Q: The target is the bacterial coenzyme PQQ synthesis protein D (PqqD).

Target sequence: MKKQSNFLDLVFDKNEKYRSETDSQGGVTIFVENKGFFNTIMQKFFKKPRFSQVHLEEFGSFIWPLIDGERNVQQIGIKVKEHFGDKAEPLYPRLVQYLKMLSGYSFVILKK

Starting antibody Fv: VH: QVQLQESGPGLVKPSETLSLTCTVSGFSVSSHWWHWVRQAPGKGLEWLGVILQNGVPFYNTPFTSRLTISVDTSKNQFSLKLSSVTAADTAVYYCAREYFFYFDHWGQGTLVTVSS VL: EIVLTQSPDFQSVTPKEKVTITCRASQSVLDVLHWYQQKPDQSPKLLIKHASELASGIPSRFSGSGSGTDFTLTINSLEAEDAATYYCQQDLFMKVTFGQGTKLEIK

This is the structural model for those sequences.
């Protein structure tokens, strides 16, 4: 007997590969190490930044701390609705799209 | 480059189990979401299900009772088993990789015929 | 389940003509709708991702538009090699659906 899985029941966690910081206004920045042999050499010899910065917009910055390896997608949605109200609509389509995008970039991972 | 290759028997008897394997090269099977899609002769594309990198499957509703999708990370493969087949299950079976909501890589497809 | 309905099912077309294929979703899929081309005896090939983004290596005569429930695939100057079946697809909630397909043939 098989149960049908539901995306809203999935639990994501932040990928520990990437460090993030939250500014005083709640904006989240994810630090992505510059790729490639050339970028590594440039960092060491020419003092270029070692990391690229990915700035999350307001929706993503609110969601990011809620991705904690314990809340499922539905529970995240409840918090998003409480905070944004009607601005969140359509709530779960947008939330699912955002989480799948973060997963595609490997910024988040599925918890086992 | 990412390549997907379906393999398995091309002929299956009614009431038996259809079993296929997709071998993935160029990427770890643990890094993405992997789908099975089929196409009956002269018909459109029909989604069967997906397996996530954590081993959790999602099945299309008509197939929930008959379909099992599994992953073997040691062989970098994922597999499909469809039980109790009938002639209606005759189709070309494709494996595919999901990337940002779309299927960016497909296997070449393998025809499975259900016949006595 | 999100049902995708394409129109037309079949169209016989002349080279150099502009061709328009539509896909209508039974509920909003935002911009999460993709188009594939399938030639006989071949696997589907991605054409348009996320409603309007051209996939790598796809000629600029192909374009996509739409959001929400109504989407369009356009071929601005049809080439003979564009004879194929075209499918729309969505995967918003992990319940993937395809349109029924639109077959294009060259007159």
């Amino acid at each position: 007997m098989k149960k049908q899985s539901n995306f809203l029941d999935l639990v994501f966690d932040k990928n520990e590969k990437y460090r993030s910081e939250t500014d005083s206004q709640g904006g989240v920045t994810i630090f992505v190490e510059n790729k490639g042999f050339f970028n590594t050499i440039m960092q060491k010899f020419f003092k270029k930044p070692r990391f690229s910065q990915v700035h999350l917009e307001e929706f993503g910055s609110f969601i990011w701390p809620l991705i904690d390896g314990e809340r499922n997608v539905q529970q995240i949605g409840i918090k998003v609705k409480e905070h944004f109200g009607d601005k969140a609509e359509p709530l779960y389509p947008r939330l699912v799209q955002y989480l799948k995008m973060l997963s595609g970039y490997s910024f988040v991972i599925l918890k086992k | 480059q990412v390549q997907l290759q379906e393999s398995g028997p091309g002929l299956v008897k009614p009431s038996e189990t259809l079993s296929l394997t997709c071998t993935v090269s160029g990427f770890s099977v643990s890094s993405h979401w992997w789908h099975w899609v089929r196409q009956a002769p002269g018909k459109g594309l029909e989604w069967l299900g997906v397996i996530l990198q954590n081993g959790v499957p999602f099945y299309n509703t008509p197939f929930t009772s008959r379909l099992t999708i599994s992953v073997d990370t040691s062989k970098n493969q994922f597999s499909l088993k469809l039980s109790s087949v009938t002639a209606a299950d005759t189709a070309v079976y494709y494996c595919a990789r999901e990337y940002f909501f779309y299927f960016d890589h497909w296997g070449q497809g393998t025809l499975v015929t259900v016949s006595s | 389940e999100i049902v995708l309905t394409q129109s037309p099912d079949f169209q016989s077309v002349t080279p150099k003509e502009k061709v328009t294929i539509t896909c209508r979703a039974s509920q909003s899929v935002l911009d999460v709708l993709h188009w594939y081309q399938q030639k006989p005896d071949q696997s589907p090939k991605l054409l348009i991702k996320h409603a309007s983004e051209l996939a790598s290596g796809i000629p600029s005569r192909f374009s996509g538009s739409g959001s929400g429930t109504d989407f369009t695939l356009t071929i601005n100057s049809l080439e003979a090699e564009d004879a194929a079946t075209y499918y729309c697809q969505q995967d918003l909630f992990m319940k993937v659906t395809f349109g029924q397909g639109t077959k294009l043939e060259i007159k």

A: All structures and binding effects here are model predictions, so experiments might show something different.

Q: With each chain numbered sequentially, H: and L: marking the antibody's heavy and light chains, and target residues unprefixed, what does L:M94G do?

A: It outperforms the start in silico and becomes the current lead. In CDR-L3, L:Met94 rests against the target's Phe7, whereas glycine gives up that contact and only grazes Lys100. The contacts do not explain the gain, though glycine may let the loop adopt a less strained shape.

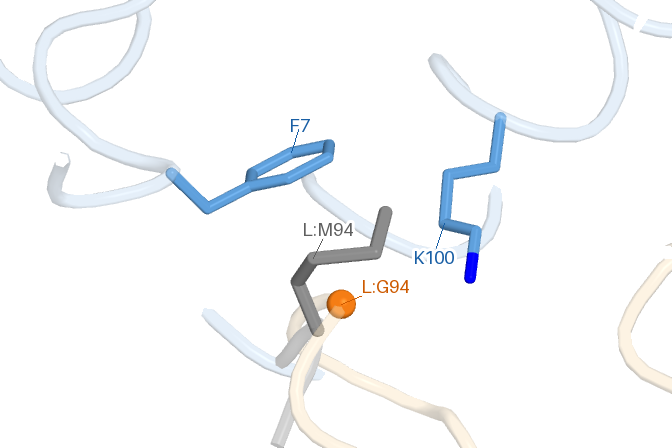
L:M94G is shown with the old side chain in gray, the new residue in orange, and target Phe7 and Lys100 in blue. Throughout, dashed lines are the polar contacts of just the one model drawn; the discussion ignores those that don't recur across predictions.

Q: What about H:W33M, in CDR-H1?

A: It comes out about level in silico, so the current lead stands. H:Trp33 touches Phe7 and Lys100, and methionine keeps only Lys100. A long, flexible, nonpolar side chain may cover enough of the lysine's hydrocarbon stem to stand in for the ring.

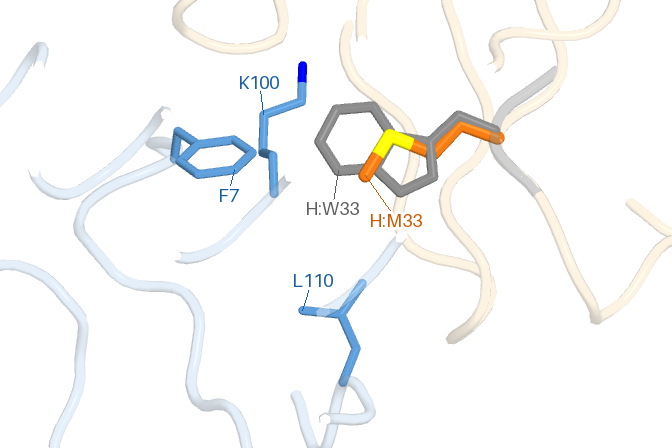
H:W33M is shown beside target Phe7, Lys100 and Leu110.

Q: How does H:F100H fare in CDR-H3?

A: It underperforms by a wide margin in silico and is dropped. H:Phe100 lies against Met101, Gly104 and Tyr105, a helical patch where glycine leaves room for a flat ring. Histidine cannot be placed reliably, so its contacts are unknown, but its smaller, more polar ring plausibly suits this greasy surface less well.

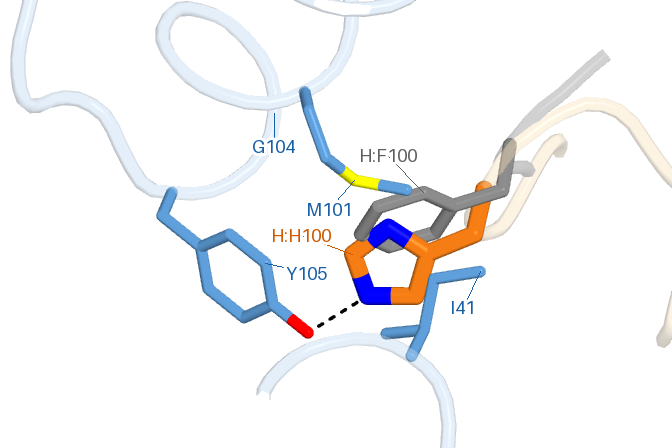
H:F100H is shown with target Ile41, Met101, Gly104 and Tyr105.

Q: And L:F93I, in CDR-L3?

A: This change underperforms the current lead in silico, so phenylalanine stays. L:Phe93 spans the target's Tyr92, Pro93 and Val96, while isoleucine reaches only Pro93. Elsewhere, L:Leu30 trades Gln97 for Pro90, and H:Pro57 loses its backbone hydrogen bond to Ser5. Being hydrophobic seems insufficient here without the breadth of the ring.

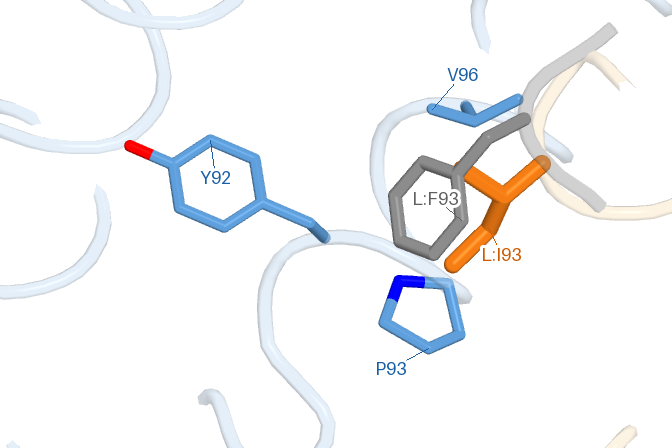
L:F93I is shown against target Tyr92, Pro93 and Val96.

Q: What happens with H:Q53S + L:V32T?

A: The pair outperforms in silico, and both changes join L:M94G in the current lead. In CDR-H2, H:Gln53 skims Ser103 and Leu110, and serine skims only Leu110. In CDR-L1, threonine sits against Gln97 just as L:Val32 does. H:Trp33 also gains contact with Leu110.

Threonine keeps valine's shape while offering a hydroxyl near a polar amide, and serine may ease crowding, but neither change is tested alone, so the credit belongs to the pair.

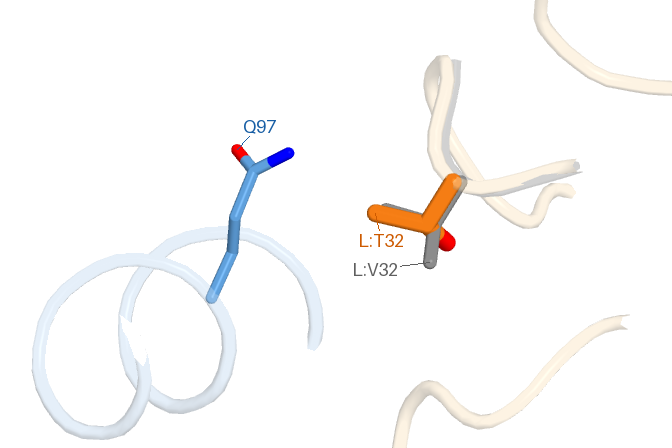
L:V32T is shown next to target Gln97.

Q: What does L:K95L do?

A: It makes little difference in silico and is not kept. L:Lys95, in CDR-L3, leans on Gln4 in a target loop, and leucine hardly reaches it. That contact appears to contribute little to predicted binding.

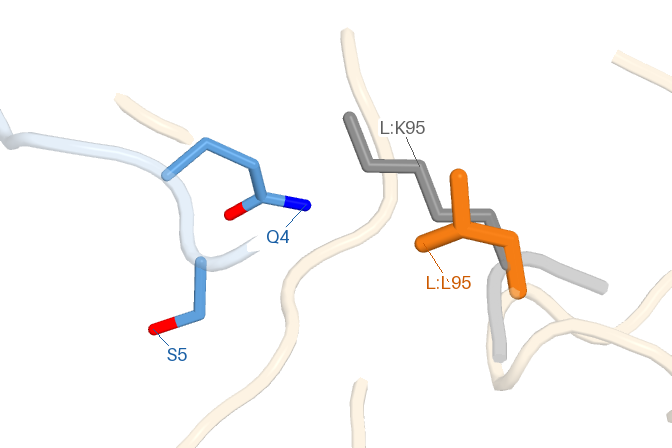
L:K95L is shown near target Gln4 and Ser5.

Q: How does H:W33I compare?

A: It underperforms in silico, and tryptophan remains. In the current lead, H:Trp33 meets Phe7, Lys100 and Leu110, but isoleucine holds no lasting contact with the target. Since methionine reaches Lys100 and is tolerated in an earlier lead, the likely requirement is reach, which the shorter, branched isoleucine lacks.

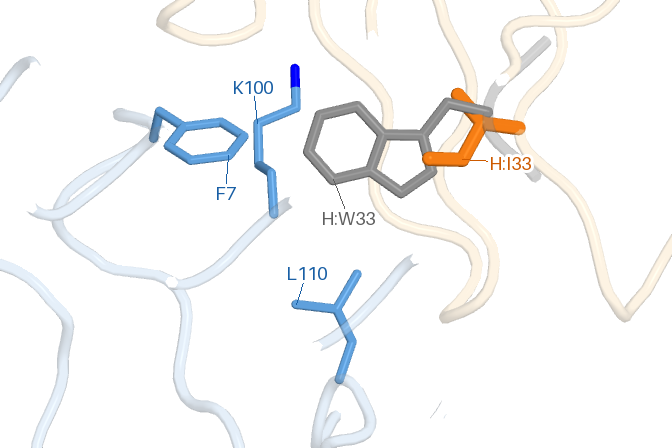
H:W33I is shown with target Phe7, Lys100 and Leu110.

Q: What about H:L52A, in CDR-H2?

A: Alanine underperforms leucine in silico and is set aside. H:Leu52 nestles against the target's Leu10 and Leu110, whereas alanine just brushes Leu110. H:Trp33 picks up Leu10 but loses Lys100, and the contacts of L:Leu92 with Gln97 and L:Lys95 with Gln4 disappear. Shrinking this side chain probably leaves a gap in a hydrophobic cluster and unsettles its surroundings.

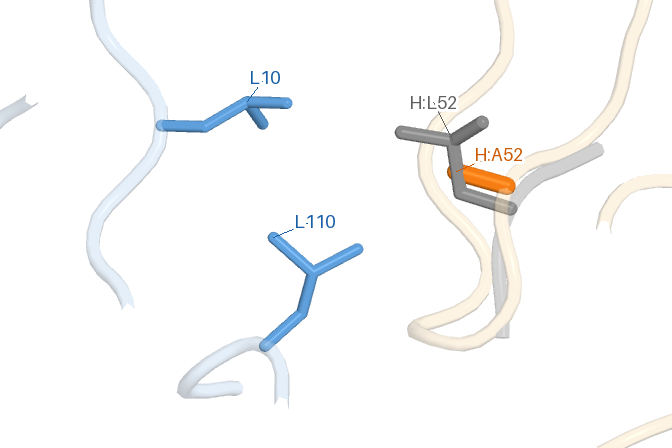
H:L52A is shown beside target Leu10 and Leu110.

Q: How does the trial of L:L30G + L:F93E turn out?

A: It underperforms heavily in silico, and neither change is carried forward. L:Leu30, in CDR-L1, covers Pro93, Arg94 and Gln97, while glycine makes no stable contact. Glutamate replaces the fit of L:Phe93 against Tyr92, Pro93 and Val96 with glancing touches on Phe7 and Pro93. L:Thr32 switches from packing against Gln97 to hydrogen bonding with it, but L:Asp31 loses its hydrogen bond to Gln97, and L:Asp91 its backbone hydrogen bond to Lys100.

Stripping nonpolar cover from this helix and putting a charge beside it could both be costly, though the trial cannot separate their effects.

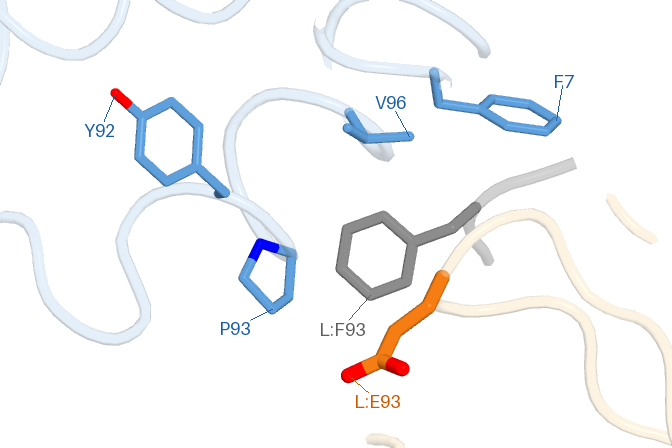
L:F93E is shown with target Phe7, Tyr92, Pro93 and Val96.

Q: And L:D31N, in CDR-L1?

A: The result is roughly a tie in silico, which leaves aspartate in place. Both L:Asp31 and asparagine form a hydrogen bond with Gln97. Because that partner is neutral, a polar group of this size seems to serve with or without a charge.

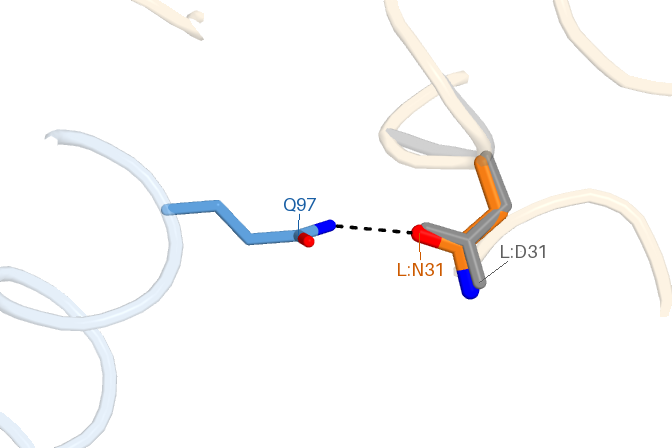
L:D31N is shown beside target Gln97.

Q: What does H:F100R do?

A: In silico it greatly underperforms the current lead, which keeps H:Phe100. Arginine still lies along Gly104 and Tyr105 but loses phenylalanine's contact with Met101. Taken with the histidine result, this suggests that the patch prefers a nonpolar ring to a polar or charged group, even a flat one.

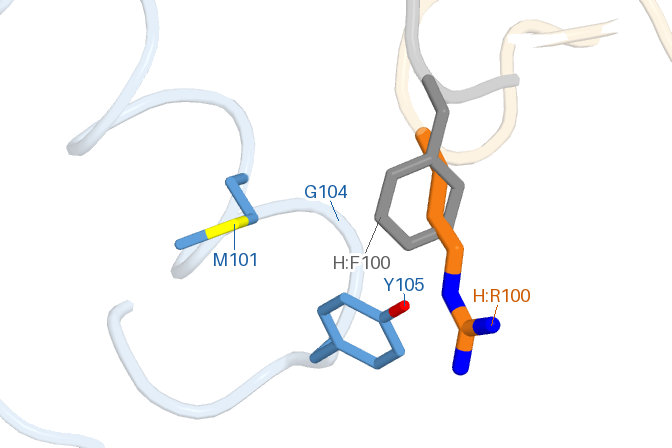
H:F100R is shown against target Met101, Gly104 and Tyr105.

Q: How about L:F93V?

A: Valine underperforms in silico and is not adopted. Like isoleucine, it retains Pro93 but lets go of Tyr92 and Val96. L:Leu30 also loses Pro93, and L:Lys95 loses Gln4. H:Asn54 gains packing with Lys112 and a hydrogen bond to its backbone, apparently too little to compensate. Again, a small branched side chain seems unable to replace the ring.

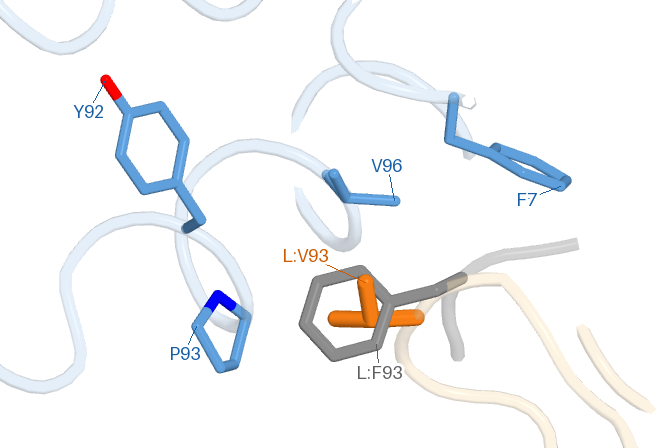
L:F93V is shown near target Phe7, Tyr92, Pro93 and Val96.

Q: What comes of L:V96A, in CDR-L3?

A: It outperforms in silico and is added to the current lead. Neither L:Val96 nor alanine keeps a persistent contact with the target, so contacts offer no explanation. An indirect effect on how the loop sits is possible.

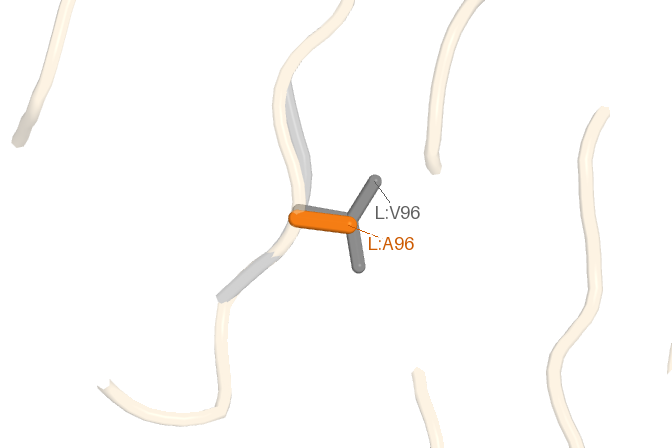
L:V96A is shown with no target residue close enough to draw.

Q: And H:N54S + L:S28G?

A: Together they underperform in silico, so the current lead is unchanged. H:Asn54, in CDR-H2, touches Leu110 and hydrogen bonds to the backbone of Lys111; the shorter serine keeps only Leu110. In CDR-L1, glycine loses the faint contact of L:Ser28 with Pro93. The missing hydrogen bond is a plausible cause, but so is a looser CDR-L1, and neither change is isolated.

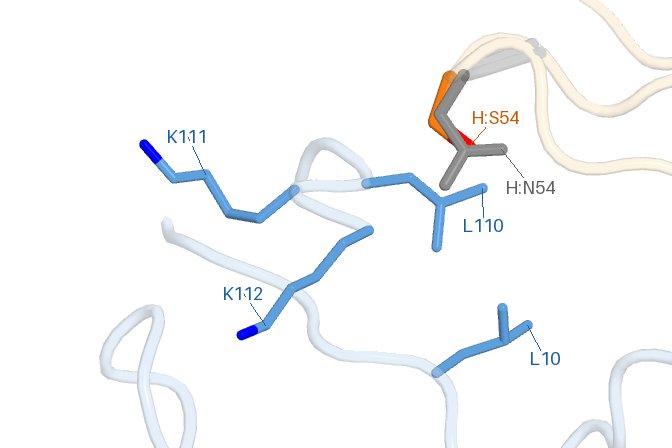
H:N54S is shown with target Leu10, Leu110, Lys111 and Lys112.

Q: What about L:L92I + L:K95T?

A: This CDR-L3 pair underperforms in silico and is left out. Isoleucine preserves the contacts of L:Leu92 with Pro93 and Gln97, while threonine loses the light touch of L:Lys95 on Gln4 and Ser5. Such small differences hardly account for the result. Both new side chains branch close to the backbone and might strain the loop, but neither can be blamed individually.

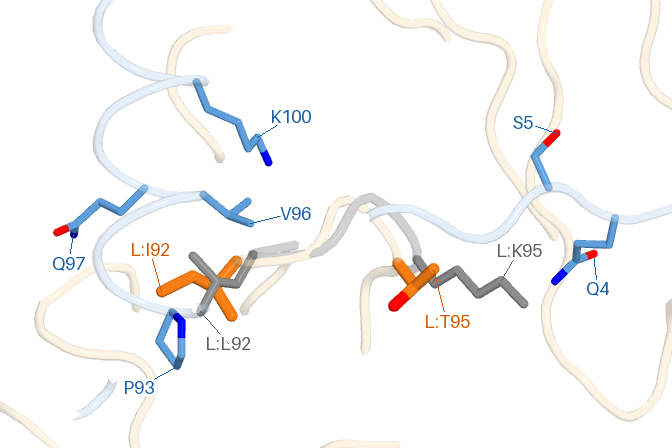
L:L92I + L:K95T is shown with target Gln4, Ser5, Pro93, Val96, Gln97 and Lys100.

Q: Which design is best overall?

A: The one carrying H:Q53S + L:V32T + L:M94G + L:V96A. It far outperforms the start in silico, and its interface is predicted with confidence.

Its sequence: VH: QVQLQESGPGLVKPSETLSLTCTVSGFSVSSHWWHWVRQAPGKGLEWLGVILSNGVPFYNTPFTSRLTISVDTSKNQFSLKLSSVTAADTAVYYCAREYFFYFDHWGQGTLVTVSS VL: EIVLTQSPDFQSVTPKEKVTITCRASQSVLDTLHWYQQKPDQSPKLLIKHASELASGIPSRFSGSGSGTDFTLTINSLEAEDAATYYCQQDLFGKATFGQGTKLEIK

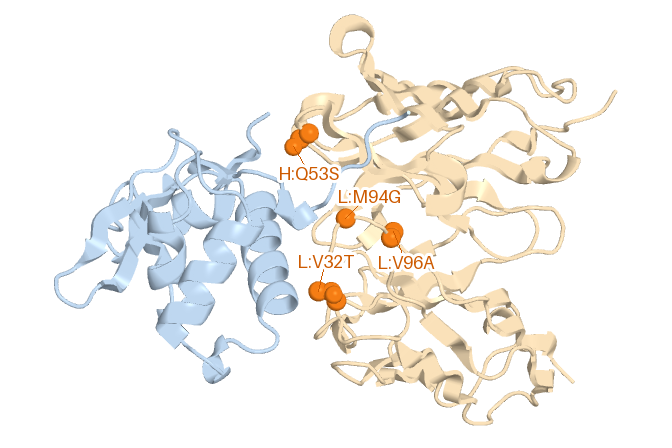
The whole final complex is shown with the target in pale blue, the binder in pale orange, and side chains that differ from the start as orange spheres.

Q: What does this target want from a binder?

A: The predictions favor broad nonpolar cover of its helical surface, with phenylalanine at H:100 against Met101, Gly104 and Tyr105, and at L:93 against Tyr92, Pro93 and Val96. They also favor a leucine-sized group at H:52 for Leu10 and Leu110, and a long side chain at H:33 that reaches Lys100. L:Leu30, L:Leu92, H:Phe58 and H:Phe101 extend the modelled packing, though none is tested alone.

Polar partners complete the predicted interface. Aspartate or asparagine at L:31 serves Gln97, H:Asn54 bonds to the backbone of Lys111, and the untested H:Glu98 forms a salt bridge with Lys100. Small residues are favored at L:94 and L:96 despite little direct contact, as is H:Ser53 together with L:Thr32.

The predictions argue against polar or charged replacements for H:Phe100, shorter branched side chains at L:93 or H:33, and trimming H:Leu52 to alanine.